# Minibinder variants against the molybdopterin synthase sulfur carrier subunit

The target is the molybdopterin synthase sulfur carrier subunit from Obtectomera.

Target sequence: MQTQQVRRRGYNMEIEHGVPVKLIFFAQSRELAGVRQTTINLPTKIAYQQLLNLIANRYNLESIKNNILLAKNEEVISDNCDIELRESDNIAVIPPLSGG

Starting binder sequence: EEEEEEEESIDSLIRAARIFARVAEQLKRRQKSKKAKKELAEMVAMLRSALKSASKRKKAAAEEEYDEEKLKAELEKKLDLADKAFDKLQRLAQ

Modelled complex:
């Protein structure tokens, strides 16, 4: 539960029909985000780039955004597909490697 | 300050280690560099060994609760080592 509303800056995107999803940060992305894991509400369908943009903006990852990889439930996601999310899904935020 | 997450639960750490190992294994298959493949393989082996040890210690810790704190510290240490190995890979790939 906790601090999902960590900011009261009005960038609370008014997502009304979201499901709670865990974000897990590793290595550089963990260092920049300042947290190992957190839970946020996300729409049940979201484009890869939309999800990436949301995460990078919210968790201070803009500097590495273009090379971040996302993994859903332990599976690396293709960057040109829509993502279907369900309650309790995990999204791993992986910082860039070469060729990423 | 905004770091109010339950980062230190054993279940959270096991989940993070499991995910890191599975993702690293997938990244290893995508790497063309033998050096990067080797580093990722070593990371995967380390994380899997820590997960196996954690499973055994959880069974033994059913006798004593203080062992859970040791398991958390060991998992955190292994996750930190994996983070550092990944950071090193980023520099080598540049």
């Amino acid at each position: 539960m906790q601090t999902q509303q960590v900011r009261r800056r009005g960038y609370n995107m008014e997502i009304e029909h979201g499901v709670p999803v865990k974000l897990i940060f590793f290595a550089q992305s963990r260092e920049l985000a300042g947290v190992r894991q957190t839970t946020i509400n996300l729409p049940t369908k979201i484009a890869y780039q939309q999800l990436l943009n949301l995460i990078a903006n919210r968790y201070n990852l803009e500097s590495i955004k273009n090379n971040i990889l996302l993994a859903k439930n332990e599976e690396v996601i293709s960057d040109n597909c829509d993502i279907e999310l369900r309650e309790s899904d995990n999204i791993a935020v992986i910082p860039p490697l070469s060729g990423g | 300050e905004e770091e109010e997450e339950e980062e230190e639960s054993i279940d959270s750490l096991i989940r993070a280690a499991r995910i890191f190992a599975r993702v690293a294994e997938q990244l290893k298959r995508r790497q063309k560099s033998k050096k990067a493949k080797k580093e990722l393989a070593e990371m995967v082996a380390m994380l899997r060994s820590a997960l196996k040890s954690a499973s055994k210690r959880k069974k033994a810790a059913a006798e004593e609760e203080y062992d859970e704190e040791k398991l958390k510290a060991e998992l955190e240490k292994k996750l930190d080592l994996a983070d550092k190995a990944f950071d090193k890979l980023q520099r080598l790939a540049q």

All structures and effects described here are computed predictions, plausible but untested by experiment.

## 1. R15Q/V23M/Q26V

In binder helix 1, R15 lies against target I24 near the like-charged K22, V23 contacts target I94, and Q26 hydrogen-bonds to the target backbone at E74 and V76. Carrying R15Q/V23M/Q26V, the binder is predicted to bind worse than its parent, the starting design.

Q15 hydrogen-bonds to target K22 and N90, and M23 additionally reaches A71 and E74. V26 only grazes target V76, and its lost backbone hydrogen bonds may outweigh these gains.

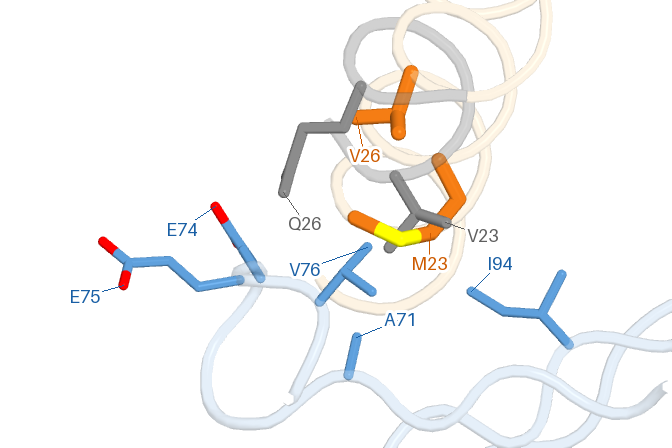
V23M and Q26V near target A71, E74, E75, V76 and I94, with old side chains gray, new ones orange and target residues blue. Here and below, any dashes link polar atoms that lie close in one sampled model; some don't hold up in repeat predictions, and the text doesn't count them.

## 2. S12D/I19V/F86Y

Binder S12 grazes target Q37, I19 contacts F26, E74 and N90, and F86 in helix 3 rests against A27, I94, P95 and L97. S12D/I19V/F86Y likely gives a better binder and becomes the parent.

D12 forms a salt bridge with target K22, while V19 retains only F26. Y86 preserves the ring's contacts and hydrogen-bonds to the target P95 backbone. Either new polar interaction could contribute.

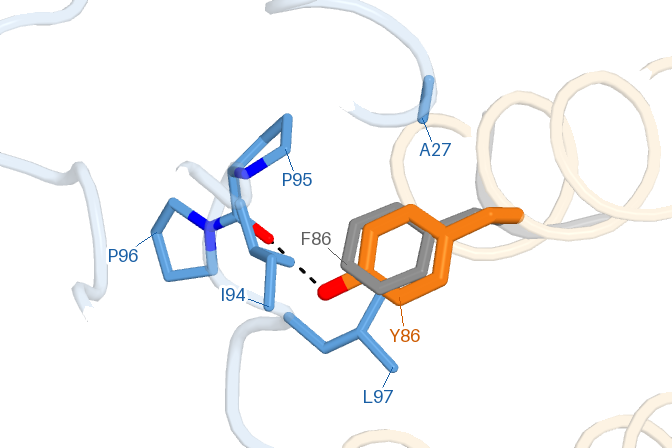
F86Y with target A27, I94, P95, P96 and L97.

## 3. V23W/D80W

Binder V23 contacts target I94, and D80 in helix 3 forms salt bridges with target R30 and R36. Once V23W/D80W is introduced, the modelled interaction weakens sharply.

W23 extends to target L69 and V76, but binder Q26 loses its hydrogen bond to V76, and W80 finds no lasting partner. Crowding at position 23 and loss of polar pairing at 80 are both plausible causes.

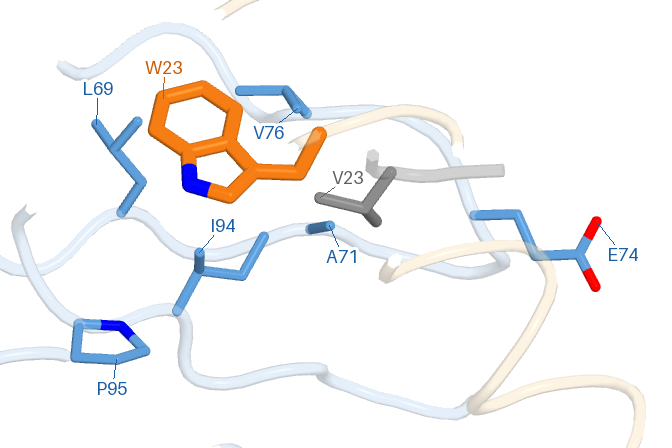
V23W among target L69, A71, E74, V76, I94 and P95.

## 4. D80N

This mutation removes the charge that pairs binder D80 with target R30 and R36. The D80N change is predicted to be roughly neutral for binding, and the parent stays.

N80 hydrogen-bonds to both arginines, suggesting that a neutral acceptor can substitute for the carboxylate.

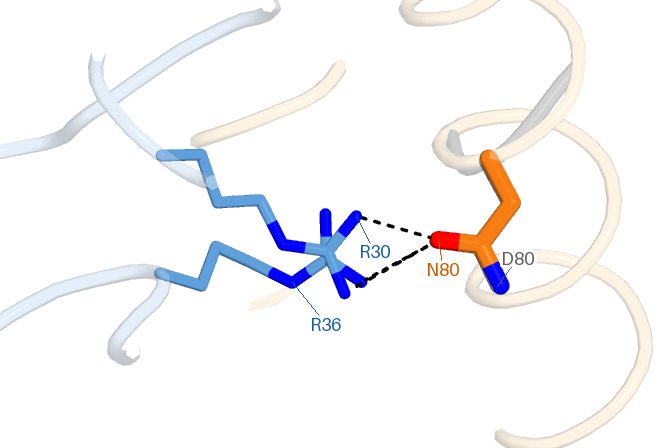
D80N beside target R30 and R36.

## 5. K59A

K59, in binder helix 2, has no persistent contact with the target. Predicted affinity following K59A is higher, and the mutation is carried forward.

A59 is also outside the interface, so contacts do not explain the gain. Alanine's strong helix propensity may stabilize the binder.

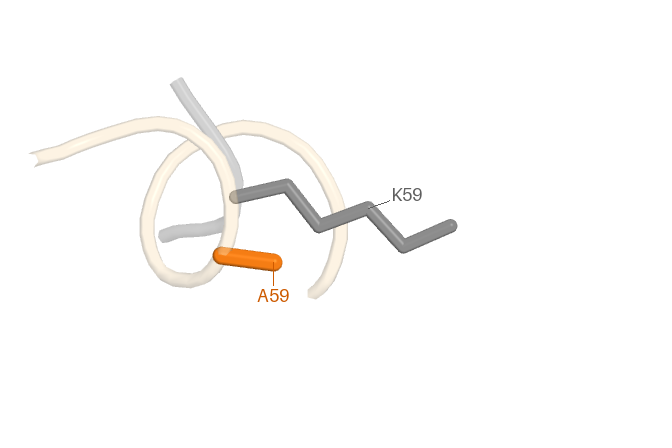
K59A, with no target residue close enough to draw.

## 6. L79E/A93S

In binder helix 3, L79 lies against target R36, and A93 brushes L97, S98 and G99. With L79E/A93S, the binder is expected to bind far more weakly than the parent.

E79 forms a salt bridge with target R36, and the S93 backbone hydrogen-bonds to S98. These apparent gains leave the decline unexplained, although replacing nonpolar residues could disturb the helix or its packing.

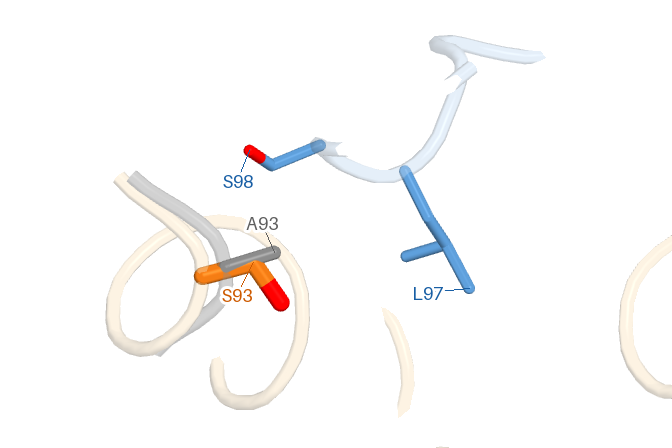
A93S near target L97 and S98.

## 7. F20I/V23T/Q31W

Binder F20 and V23 contact target F26 and I94, respectively, and Q31, in the loop after helix 1, contacts L97. Carrying F20I/V23T/Q31W, the binder is predicted to bind worse than the parent.

Each replacement keeps its partner, and W31 adds target S98. However, binder V19 loses target F26 and binder L40 loses L97. Smaller or more polar side chains at 20 and 23 may fit this hydrophobic surface less well.

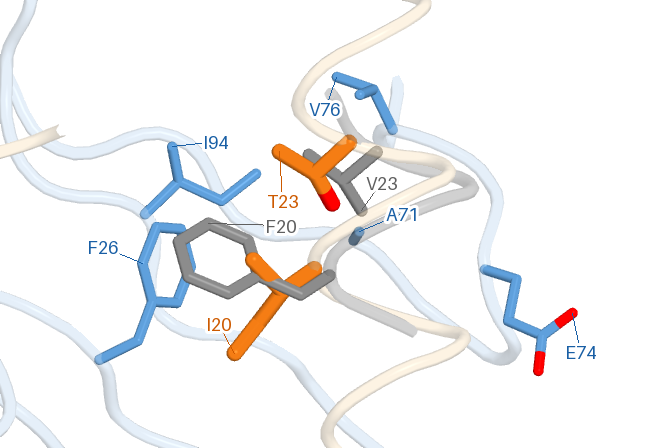
V23T and F20I near target F26, A71, E74, V76 and I94.

## 8. E5D/A16I/L89I

Binder E5, in the N-terminal loop, has no lasting target partner. A16 in helix 1 lightly touches target I24, F26, R36 and Q37, and L89 in helix 3 grazes L97. E5D/A16I/L89I is likely an improvement and becomes the parent.

I16 now sits firmly against the residues that alanine skimmed, I89 settles against target L97, and D5 brushes V35. Filling space with hydrophobic side chains probably helps, although no mutation is tested alone.

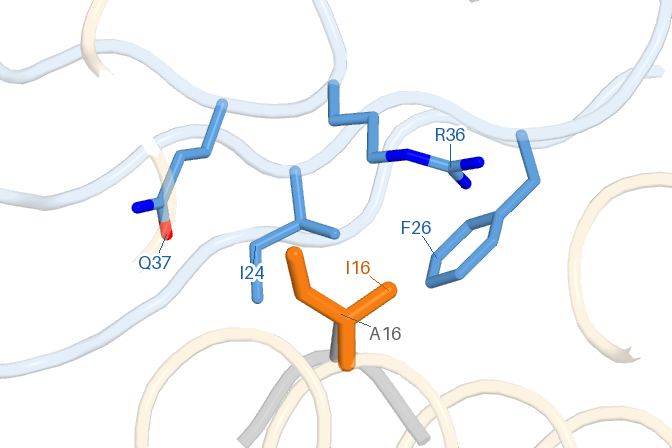
A16I with target I24, F26, R36 and Q37.

## 9. E8L/D67E

Binder E8, in the N-terminal loop, lies against target R36 and Q37, while D67 in helix 3 is outside the interface. Once E8L/D67E is introduced, the modelled interaction strengthens, and both mutations are retained.

L8 keeps the same partners, and E67 remains out of contact. Elsewhere, binder F20 reaches target I94 and binder D83 pairs with R36. Leucine may suit the aliphatic portions of target R36 and Q37 better than glutamate does.

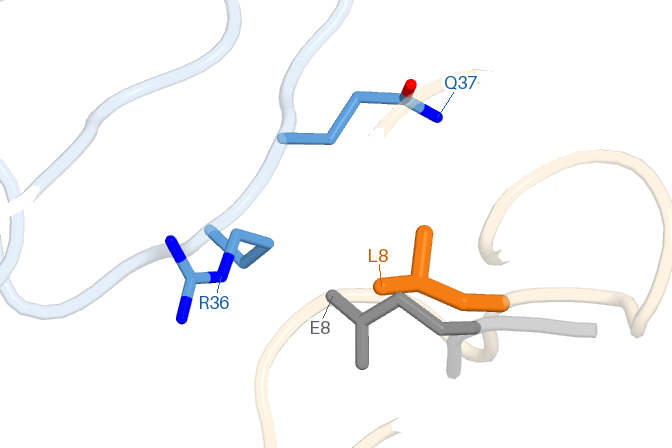
E8L against target R36 and Q37.

## 10. D12N/L27K

In this parent, binder D12 only grazes target Q37, while L27 in helix 1 rests against L69 and L97. The D12N/L27K change is predicted to hurt binding severely.

N12 makes only glancing contacts. K27 keeps target L97 and hydrogen-bonds to the G100 backbone but loses L69, and binder Q26 loses its bond to target E74. A charged residue probably fits poorly between the target's leucines.

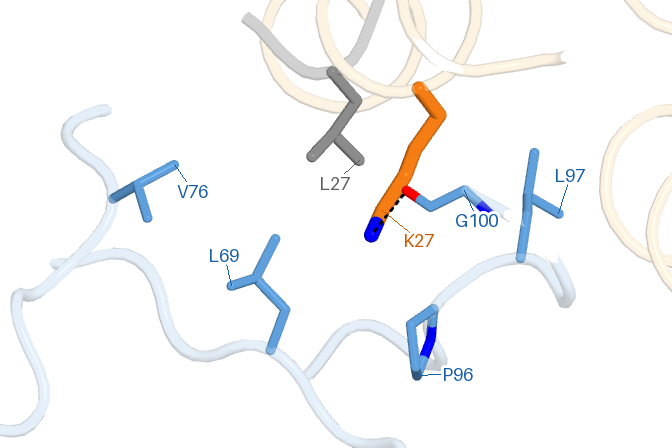
L27K near target L69, V76, P96, L97 and G100.

## 11. D83E

Binder D83, in helix 3, contacts target A27, hydrogen-bonds to its backbone and forms a salt bridge with R36. Computed affinity following D83E is lower than the parent's.

E83 keeps these interactions and adds a salt bridge with target R30, so the contacts do not account for the decline. The longer side chain may pay more in strain or lost flexibility to hold the same backbone bond.

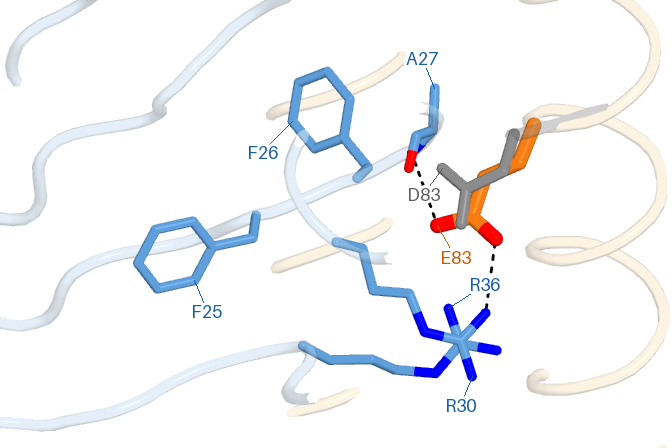
D83E with target F25, F26, A27, R30 and R36.

## 12. D5L/Y86V/I89Y

Binder D5 brushes target G34 and V35, Y86 spans A27, I94, P95 and L97, and I89 contacts L97. With D5L/Y86V/I89Y, the binder is expected to bind much more weakly than the parent.

V86 retains only target A27, giving up the hydrogen bond to P95. Y89 and L5 merely skim target L97 and V35, respectively. Removing the broad aromatic contact at 86 is a likely cause, though its share is not isolated.

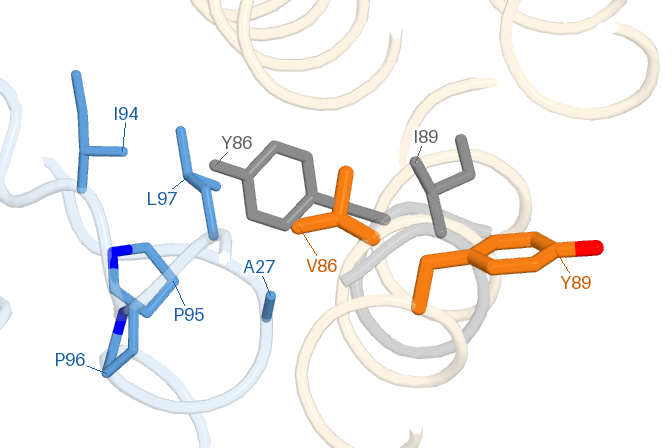
Y86V and I89Y near target A27, I94, P95, P96 and L97.

## 13. D5S/F20M

Binder D5 sits loosely by target G34 and V35, and F20 contacts F26 and I94. Carrying D5S/F20M, the binder is predicted to bind about as well as the parent, which is kept.

S5 has no persistent partner. M20 keeps target F26 but loses I94, suggesting that neither the ring nor its I94 contact is essential when a long hydrophobic side chain remains.

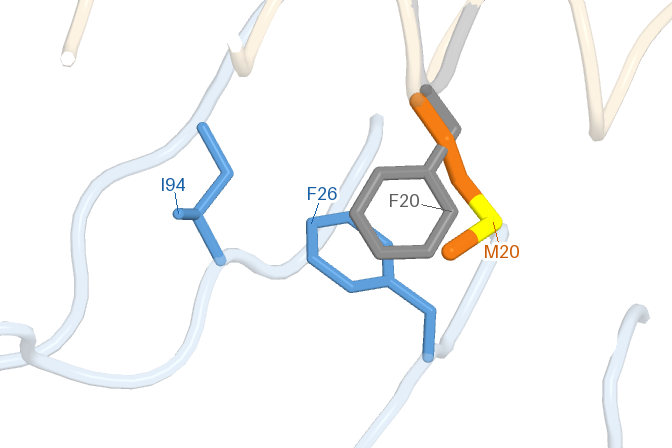
F20M with target F26 and I94.

## 14. L27H

Binder L27 bridges target L69 and L97. L27H likely gives a poorer binder than the parent.

H27 keeps only L97, and neighboring binder Q26 loses its hydrogen bonds to the target backbone at E74 and V76. This single mutation supports the inference from variant 10 that a polar residue here loosens both the leucine contact and its surroundings.

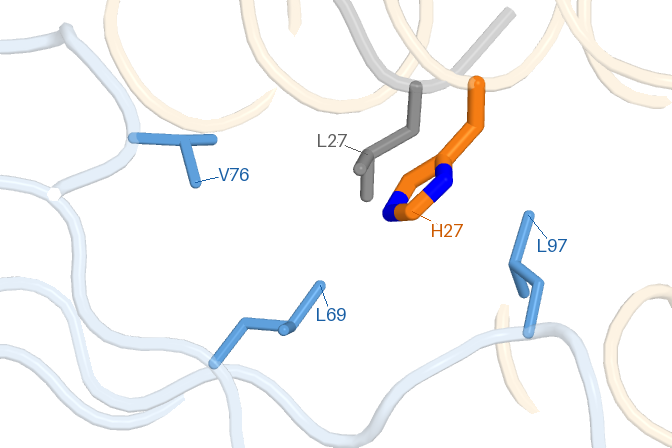
L27H near target L69, V76 and L97.

## 15. F20V/R30I

Binder F20 contacts target F26 and I94, and binder R30, late in helix 1, grazes target V76. Once F20V/R30I is introduced, the modelled interaction weakens markedly.

V20 retains only target F26, I30 has no stable partner, and binder D87 loses its hydrogen bond to the target Q28 backbone. Since methionine also loses I94 but is tolerated, valine's small, β-branched shape may matter more. R30I could also contribute.

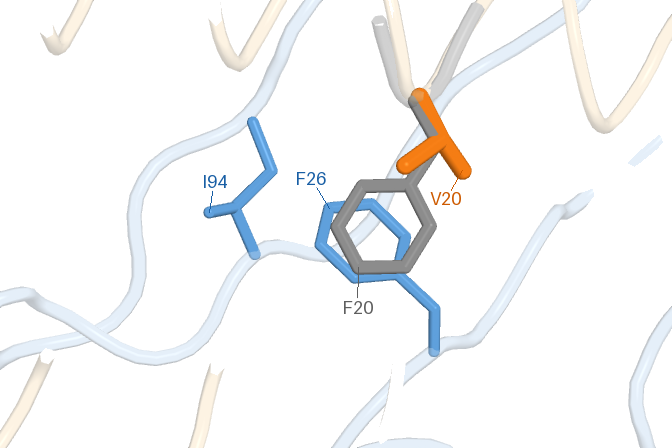
F20V beside target F26 and I94.

## 16. R15K/L27P/R30D

Binder R15 brushes target Q37 and N90, L27 contacts L69 and L97, and binder R30 skims target V76. The R15K/L27P/R30D change is predicted to hurt binding greatly.

The variant cannot be placed reliably on the target, so its contacts are unknown. Proline lacks a backbone amide hydrogen and probably disrupts helix 1 where it meets the target's leucines.

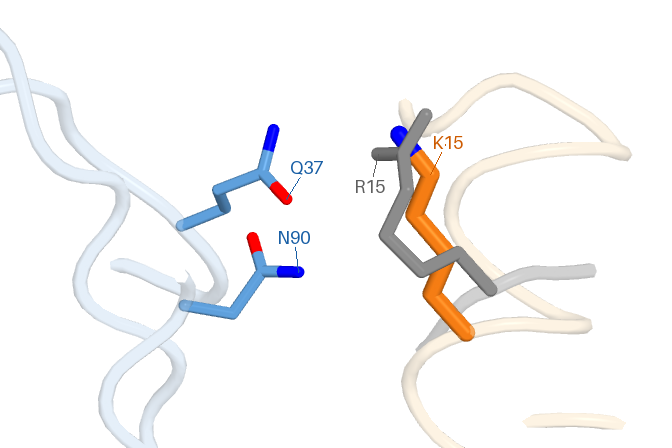
R15K near target Q37 and N90, with the variant laid onto the parent's pose.

## Final design and interface preferences

The best design is variant 9, carrying E5D/E8L/S12D/A16I/I19V/K59A/D67E/F86Y/L89I. It is predicted to bind far better than the starting design, with a confidently modelled interface.

Final binder sequence: EEEEDEELSIDDLIRIARVFARVAEQLKRRQKSKKAKKELAEMVAMLRSALKSASKRKAAAAEEEYEEEKLKAELEKKLDLADKAYDKIQRLAQ

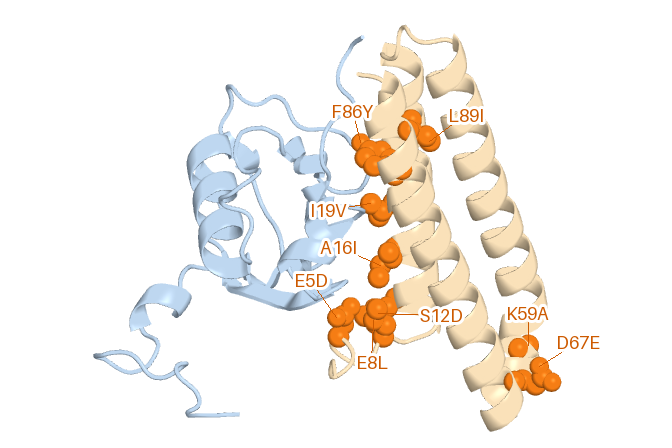
The final complex, with the target pale blue, the binder pale orange and side chains that differ from the start as orange spheres.

The predictions favor hydrophobic coverage of target I24, F26, L69, I94 and L97, mainly from binder helices 1 and 3. In helix 1, this means isoleucine at 16, valine at 19 and 23, phenylalanine or methionine at 20, and leucine at 27. In helix 3, they favor an aromatic residue at 86, with tyrosine also bonding to the target P95 backbone, and isoleucine at 89 against target L97. Binder L8 extends the coverage to target R36 and Q37. Most of these preferences are inferred from combined mutations.

The favored polar contacts run from binder Q26 to the target backbone at E74 and V76, and from binder D83 to the target A27 backbone and R36. Position 80 accepts aspartate or asparagine facing the target's arginines.

The predictions argue against polar residues or proline at binder position 27 and glutamate at 83. Less directly, they disfavor β-branched residues at 20, a small side chain at 86, and the L79E/A93S and V23W/D80W combinations. An added salt bridge or hydrogen bond does not by itself ensure better predicted binding to this target.